# Side-chain swaps in a nanobody against a DUF2442 domain-containing protein

A protein surface that mixes aromatic and aliphatic groups with charges and amides poses an awkward chemical problem: a binder must cover the greasy parts without stranding the polar ones. The site examined here was such a surface, formed mainly by helices and loops of a DUF2442 domain-containing protein from an unclassified Lacihabitans. All structures and binding changes below were predicted by a computational model, and none was observed experimentally.

Target sequence, possibly one domain of the protein: MLKINKIINIEPFQITGIFNDGQIKKLDIFPIIQNHIHHKGVKNLLNESVFNNAQLGVFGEIFWSKIVESNDNHLMDYDISPEYFYNNGENVDS

Starting nanobody sequence: QVQLVESGGGLVQAGGSLRLSCAASGSVASDAVTGWYRQAPGKQRELVAAITSSGVPLYADSVKGRFTLSRDNAKNTVYLQMNSLKPEDTAVYYCNVLGDDDYWGQGTQVTVSS

Here is the predicted structure of the unmutated complex.
Amino acid sequence: MLKINKIINIEPFQITGIFNDGQIKKLDIFPIIQNHIHHKGVKNLLNESVFNNAQLGVFGEIFWSKIVESNDNHLMDYDISPEYFYNNGENVDS
Amino acid sequence: QVQLVESGGGLVQAGGSLRLSCAASGSVASDAVTGWYRQAPGKQRELVAAITSSGVPLYADSVKGRFTLSRDNAKNTVYLQMNSLKPEDTAVYYCNVLGDDDYWGQGTQVTVSS
Repeated sequence: MLKINKIINIEPFQITGIFNDGQIKKLDIFPIIQNHIHHKGVKNLLNESVFNNAQLGVFGEIFWSKIVESNDNHLMDYDISPEYFYNNGENVDS
Repeated sequence: QVQLVESGGGLVQAGGSLRLSCAASGSVASDAVTGWYRQAPGKQRELVAAITSSGVPLYADSVKGRFTLSRDNAKNTVYLQMNSLKPEDTAVYYCNVLGDDDYWGQGTQVTVSS
């Protein structure tokens, strides 16, 4: 199972993570925010204090707690799958 | 409760330039992010550029190298300098402060003729 083992850097608006296969990837989050800008709350990720609260989930995903709204006005987490991160991140050599 | 007023749009030939202005009336939160959006007919509004309160500019790939954000703190205004304009840039342009989803201005029309 592909998963992020550790977040090693968060800077606006990029996240660097080390994967369970030892690879280090850096992902630019801005294109993701652009593509989902219509979802209420997603643009809050452009707030640096919100962005910097990115967390590692139990399934090896990156998530932000309770920043998007459902159609019922309930707050939901926003997450990025480890597969997406791996496939769209840039390799970072040590 | 910030009102943002867009201006500076117009009709230009391809390859031309325009500078859009986003003037704020009222107080803006210290961590506010100002975004520029555009909406072409029949399309969804898209975020094309944003500048954070710390001054970090972000650009969509479609406008990188052609559009430049700047801020004039004395005038409480954010500018979008648009160079090398293409017909694909034709849209109504809006600015908005992050977290103020309910307040969109009239926008400013940019039309780029071939």

Residues were numbered sequentially along each chain, without an antibody numbering scheme. Each variant was made from and compared with the best design so far, called the reference, and its swaps were kept only if it replaced that reference.

## The CDR3 loop

The first variant changed the binder's Asp101 to Tyr. The starting nanobody had no reliable docked position, so Asp101 had no assignable contacts. Under this swap, interaction with the target was predicted to be disfavoured. The variant also lacked a dependable pose, leaving no structural explanation.

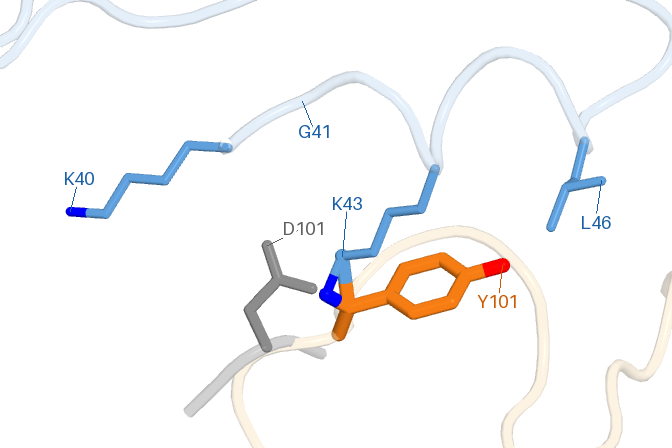
Asp101 to Tyr with target Lys40, Gly41, Lys43 and Leu46, showing the old side chain in gray, the new one in orange and target residues in blue. Only one of the repeated predictions is pictured each time, with dashes for its possible hydrogen bonds; a bond that most other predictions lack is treated as absent in the text.

The next variant combined Leu98 to Tyr with Gly99 to Ser, again at positions without defined contacts. The pair amounted to a large upgrade to predicted binding and became the reference. Tyr98 lay against target Lys43 and Asn44 and hydrogen-bonded to Asn44, whereas Ser99 made no persistent contact. Tyrosine plausibly suited these neighbours by offering a ring to the lysine's carbon chain and a hydroxyl to the amide, although the two swaps were not tested separately.

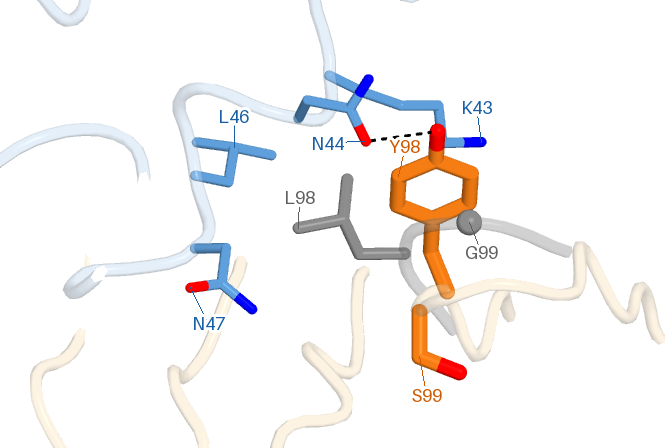
Leu98 to Tyr and Gly99 to Ser, with target Lys43, Asn44, Leu46 and Asn47.

Binder Tyr98, with its contacts to Lys43 and Asn44, was then changed to His. Under this swap, computed affinity moved downward. His98 kept the Lys43 packing and a hydrogen bond to Asn44 but no longer packed on Asn44, suggesting that the smaller ring covered too little of the patch.

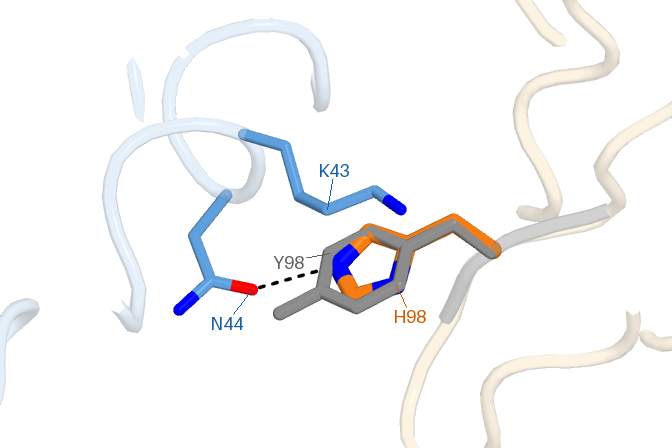
Tyr98 to His, with target Lys43 and Asn44.

## CDR2 and CDR3 across the aromatic and polar patches

In CDR2, Thr52 was changed to Leu. The threonine had rested on target Phe13 and Glu48 and hydrogen-bonded to the latter. Predicted affinity relative to the reference fell. Leu52 touched both residues but could not form the hydrogen bond, so a larger, wholly nonpolar group was probably a poor neighbour for the carboxylate.

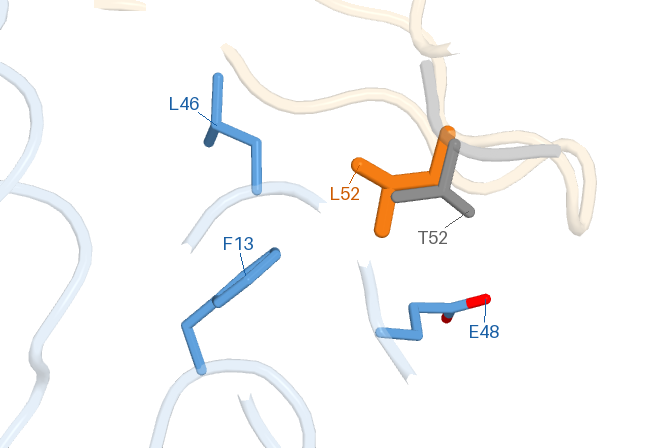
Thr52 to Leu, with target Phe13, Leu46 and Glu48.

Another variant changed Tyr98 to Ser, replacing the ring that lay on target Lys43 and Asn44. Modelled interaction with the target was disfavoured. Ser98 only grazed Lys43, Asn44 and Asn47. Binder Val33 gained contact with Asn47, but hydrogen bonds from binder Asp31, Arg45 and Leu47 to target Asn47, His38 and Gln34, respectively, disappeared. A hydroxyl without the ring's reach and surface seemed insufficient.

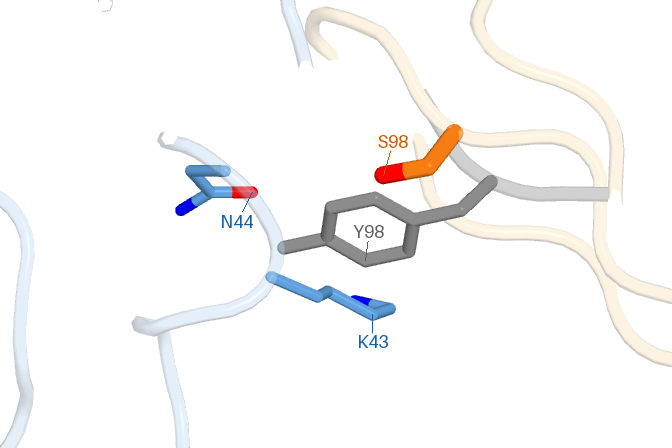
Tyr98 to Ser, with target Lys43 and Asn44.

Leu58 of CDR2, which sat against target Phe13 and Phe30, was changed to Asn. This was an upgrade to predicted binding, and the variant became the reference. Asn58 still touched both rings, while binder Leu47 gained packing on target Gln34 and Leu46, and binder Ser53 gained a hydrogen bond to Glu48. The flat amide may have let the surrounding surfaces settle together more closely.

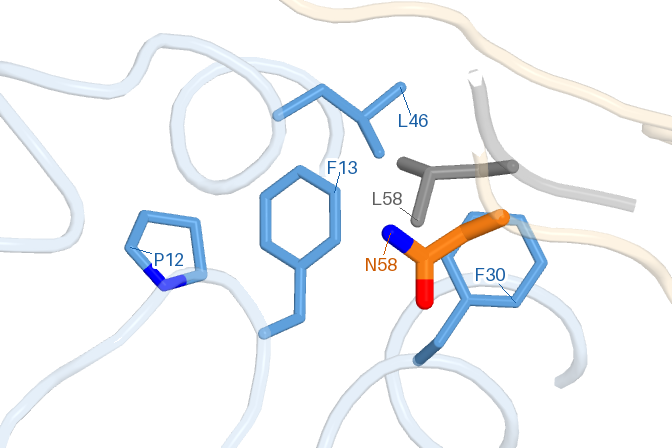
Leu58 to Asn, with target Pro12, Phe13, Phe30 and Leu46.

Changing Tyr98 to Phe removed only the hydroxyl from the side chain contacting target Lys43 and Asn44. Computed affinity moved sharply downward. Phe98 lay on Leu46 instead, and the interface rearranged: binder Val33 reached Phe13 and Glu48, and the Ser53 backbone bonded to Glu48, while Thr52 and the Ser54 backbone lost their contacts with it. The hydroxyl therefore appeared to hold the ring on the polar patch.

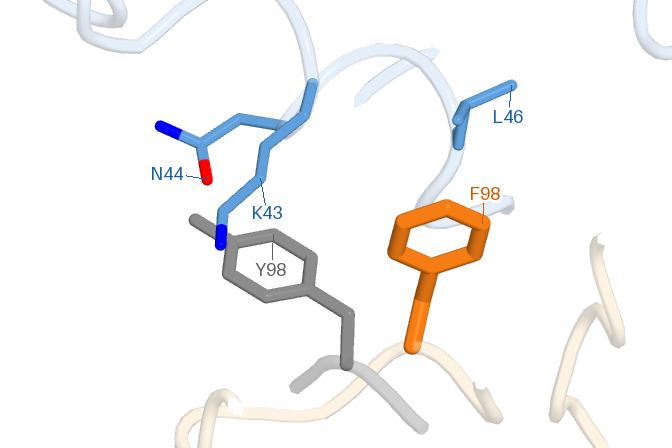
Tyr98 to Phe, with target Lys43, Asn44 and Leu46.

Asn96 of CDR3, a hydrogen-bonding partner of target Lys43, was changed to Arg. Relative to the reference, predicted affinity fell. Arg96 placed a positive charge close to the lysine, making repulsion a likely cause. Binder Val33 also moved from Leu46 to Phe13 and Glu48, and Thr52 from Glu48 to Pro12.

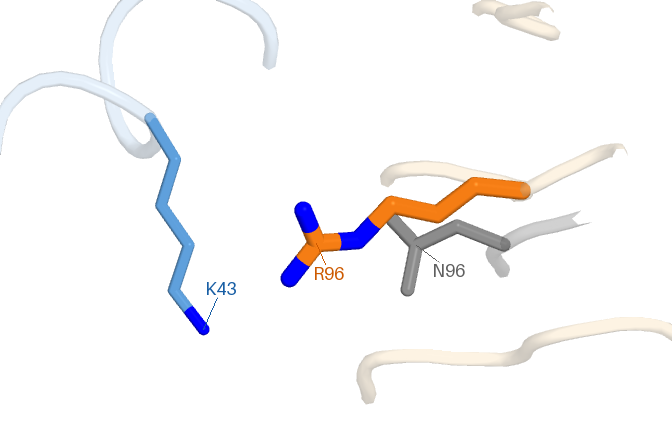
Asn96 to Arg, with target Lys43.

The same Lys43 partner was next given the opposite charge, by changing Asn96 to Asp. Here the interaction was predicted to be disfavoured. Asp96 formed a salt bridge with Lys43, but binder Tyr98 lost its Lys43 packing and Asn44 hydrogen bond and picked up Asn47, while Val33 left Leu46. The ion pair apparently did not repay that disturbance. With both charges tested, the neutral amide looked the better companion for Tyr98.

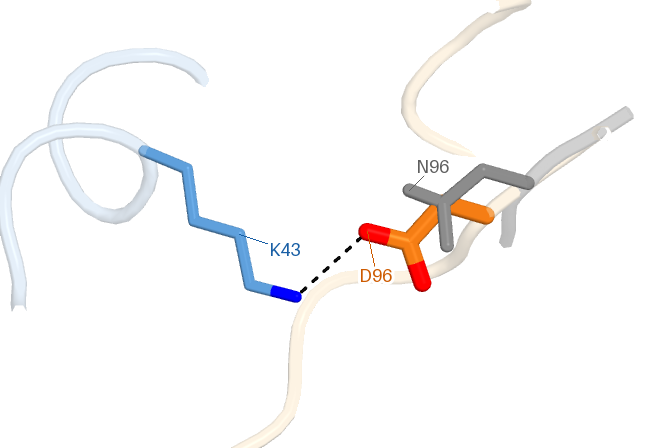
Asn96 to Asp, with target Lys43.

Binder Asn58, lying against target Phe13 and Phe30, was changed to Val. The swap was a downgrade to modelled binding. Val58 touched both rings, but the Leu47 and Ser53 contacts that had arrived with Asn58 were lost. Since both leucine and valine trailed asparagine, hydrophobicity alone did not seem to decide this position.

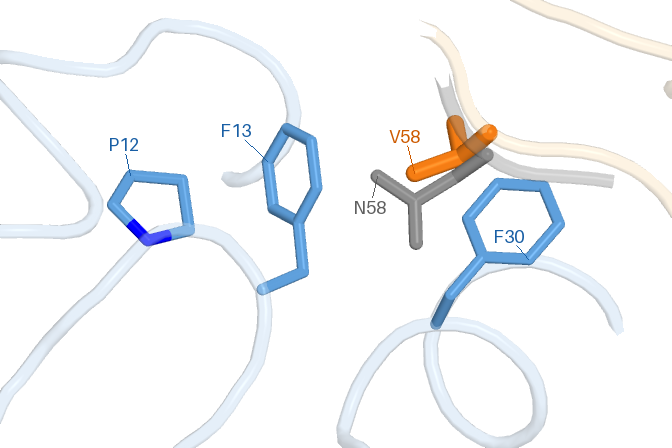
Asn58 to Val, with target Pro12, Phe13 and Phe30.

## The loops facing Asn44, Asn47 and Glu48

One variant paired Ser54 to Arg with Tyr98 to Leu. Binder Ser54 had hydrogen-bonded to target Glu48 through both backbone and side chain, and Tyr98 had engaged Lys43 and Asn44. Predicted affinity moved steeply downward. Arg54 formed a salt bridge with target Glu11, and Leu98 lay on Leu46. Binder Asn96 lost its bond to Lys43, Thr52 left Glu48 for Pro12, and Val33 reached Phe13 and Glu48. The resemblance to the Phe98 variant suggested a cost from losing the tyrosine, but neither swap was isolated.

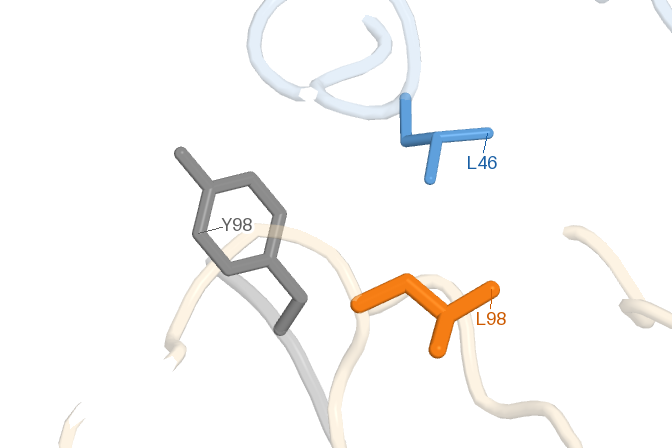
Tyr98 to Leu, with target Leu46 and the old binder laid onto the new pose.

In CDR1, Asp31 was changed to Pro. Its backbone had hydrogen-bonded to target Asn47. Computed affinity fell below that of the reference. Pro31 hardly reached Asn47, perhaps because proline has no backbone NH and restricts the shape of a loop.

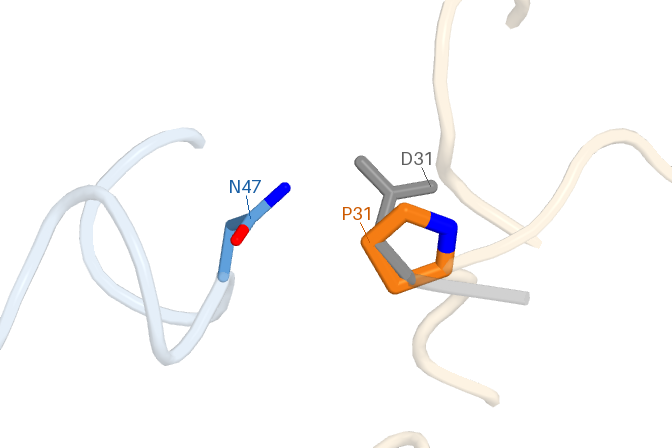
Asp31 to Pro, with target Asn47.

Changing Tyr98 to Asp put a carboxylate in place of the ring on target Lys43 and Asn44. Under this variant, predicted interaction was disfavoured. Asp98 made a salt bridge with Lys43, and binder Tyr37 and Leu47 gained packing on target Lys43 and Ile37, respectively. However, the Asn44 contacts were gone, as was the Ser54 backbone bond to Glu48. Charge pairing again seemed a poor substitute for the tyrosine's combined packing and hydrogen bonding.

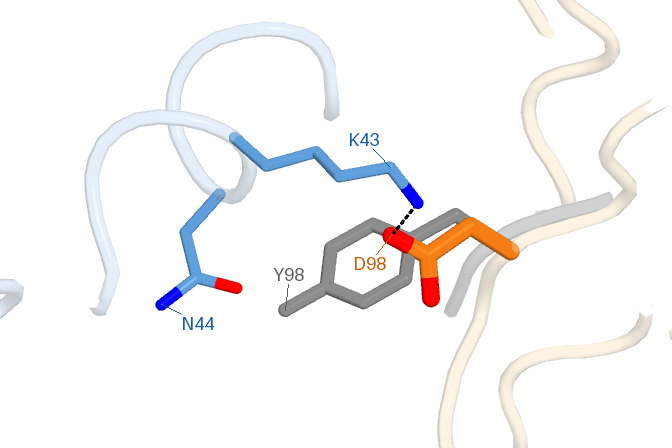
Tyr98 to Asp, with target Lys43 and Asn44.

Binder Ser54, bonded to target Glu48 through its backbone and hydroxyl, was then changed to Asn. This counted as an upgrade to predicted binding and became the reference. Asn54 itself had no lasting target contact. Binder Val33 shifted from Leu46 to Phe13 and Glu48, while Thr52 gave up Glu48, including its hydrogen bond, and reached Pro12. Similar shifts had accompanied poorer variants, so the contacts did not explain the gain. They did indicate that the Thr52 hydrogen bond was dispensable in this setting.

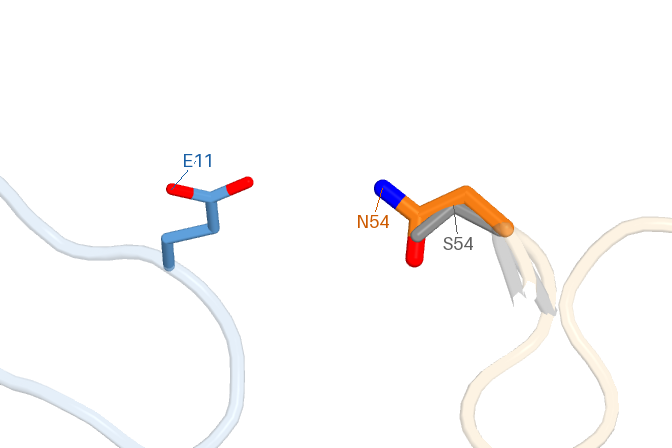
Ser54 to Asn, with target Glu11 and the old binder laid onto the new pose.

A further variant combined Tyr98 to His with Asp100 to Ser. Binder Tyr98 now spanned target Lys43, Asn44, Leu46 and Asn47, still hydrogen-bonding to Asn44, and Asp100 hydrogen-bonded to Asn47. Modelled affinity moved downward. His98 bonded to the Lys43 backbone and touched Lys43, Leu46 and Asn47 but not Asn44, while Ser100 scarcely met Asn47. Looser engagement of either target asparagine could have contributed.

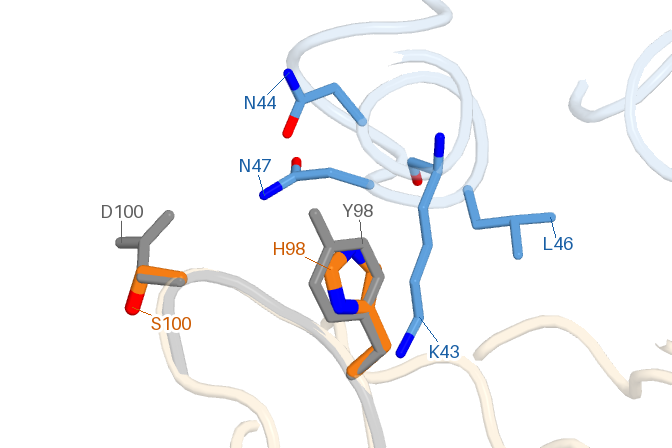
Tyr98 to His and Asp100 to Ser, with target Lys43, Asn44, Leu46 and Asn47.

## The face over Phe30

Ala50 of CDR2, whose methyl group rested on target Phe30, was changed to Tyr. Predicted affinity relative to the reference fell sharply. No reliable pose remained, probably because a space suited to alanine could not hold an aromatic ring.

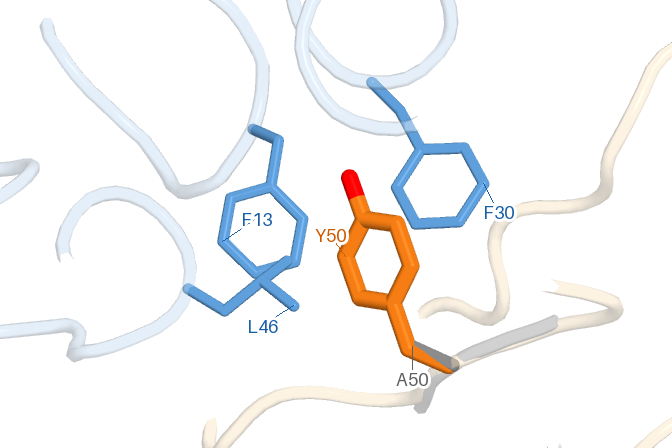
Ala50 to Tyr, with target Phe13, Phe30 and Leu46 and the variant laid onto the earlier design's pose.

Asn58 to Ile was combined with Asp100 to Thr. Binder Asn58 had lain on target Phe13 and Phe30, and Asp100 had bonded to Asn47. Interaction with the target was predicted to be strongly disfavoured, and the model found no dependable docking. Isoleucine may have shared valine's poor fit at position 58, but its effect could not be separated from that of Thr100.

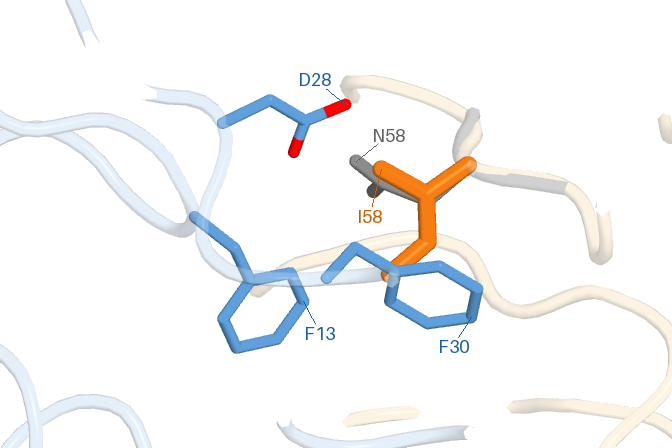
Asn58 to Ile, with target Phe13, Asp28 and Phe30 and the variant laid onto the earlier design's pose.

## The complete interface

The best design carried Ser54 to Asn, Leu58 to Asn, Leu98 to Tyr and Gly99 to Ser. Its predicted binding was far better than that of the start, and its interface was modelled with confidence.

Final nanobody sequence: QVQLVESGGGLVQAGGSLRLSCAASGSVASDAVTGWYRQAPGKQRELVAAITSNGVPNYADSVKGRFTLSRDNAKNTVYLQMNSLKPEDTAVYYCNVYSDDDYWGQGTQVTVSS

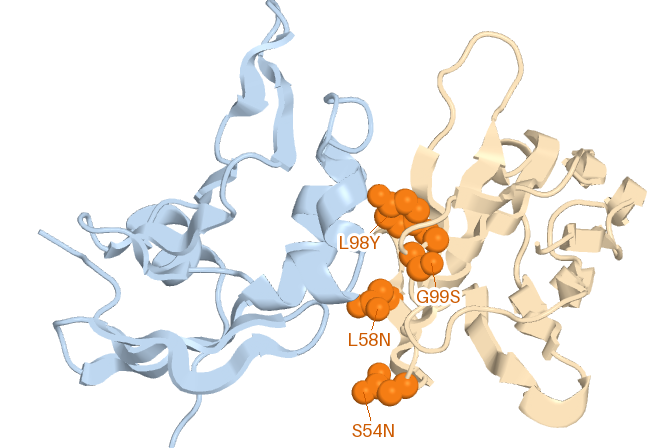
The whole final complex, with the target in pale blue, the binder in pale orange and the side chains that differ from the start as orange spheres.

## What the target wants from a binder

At target Lys43 and Asn44, the predictions favoured a hydroxyl-bearing aromatic ring, binder Tyr98, beside a neutral amide, Asn96. Binder Asp102 supplied a salt bridge to Lys43, and Asp100 and the Ser99 backbone bonded to Asn47. Aspartate at 96 or 98 was disfavoured despite pairing with the lysine, as were arginine at 96, smaller or purely nonpolar residues at 98, and proline at 31.

Over target Pro12, Phe13 and Phe30, the predictions favoured compact side chains: alanine at binder position 50, threonine at 52 and asparagine at 58. They argued against added bulk at 50 or 52 and aliphatic groups at 58. Asparagine was preferred to serine at 54 without a clear contact to explain it.

Binder Val33 and Ser53 engaged target Glu48, while framework residues Gln44, Arg45, Leu47 and Ala60 covered the stretch around target Gln34 and His38. These positions were never varied, so their preferences remained untested. Overall, the predictions favoured swaps that preserved the neighbouring contacts over those that simply added charge or hydrophobic surface.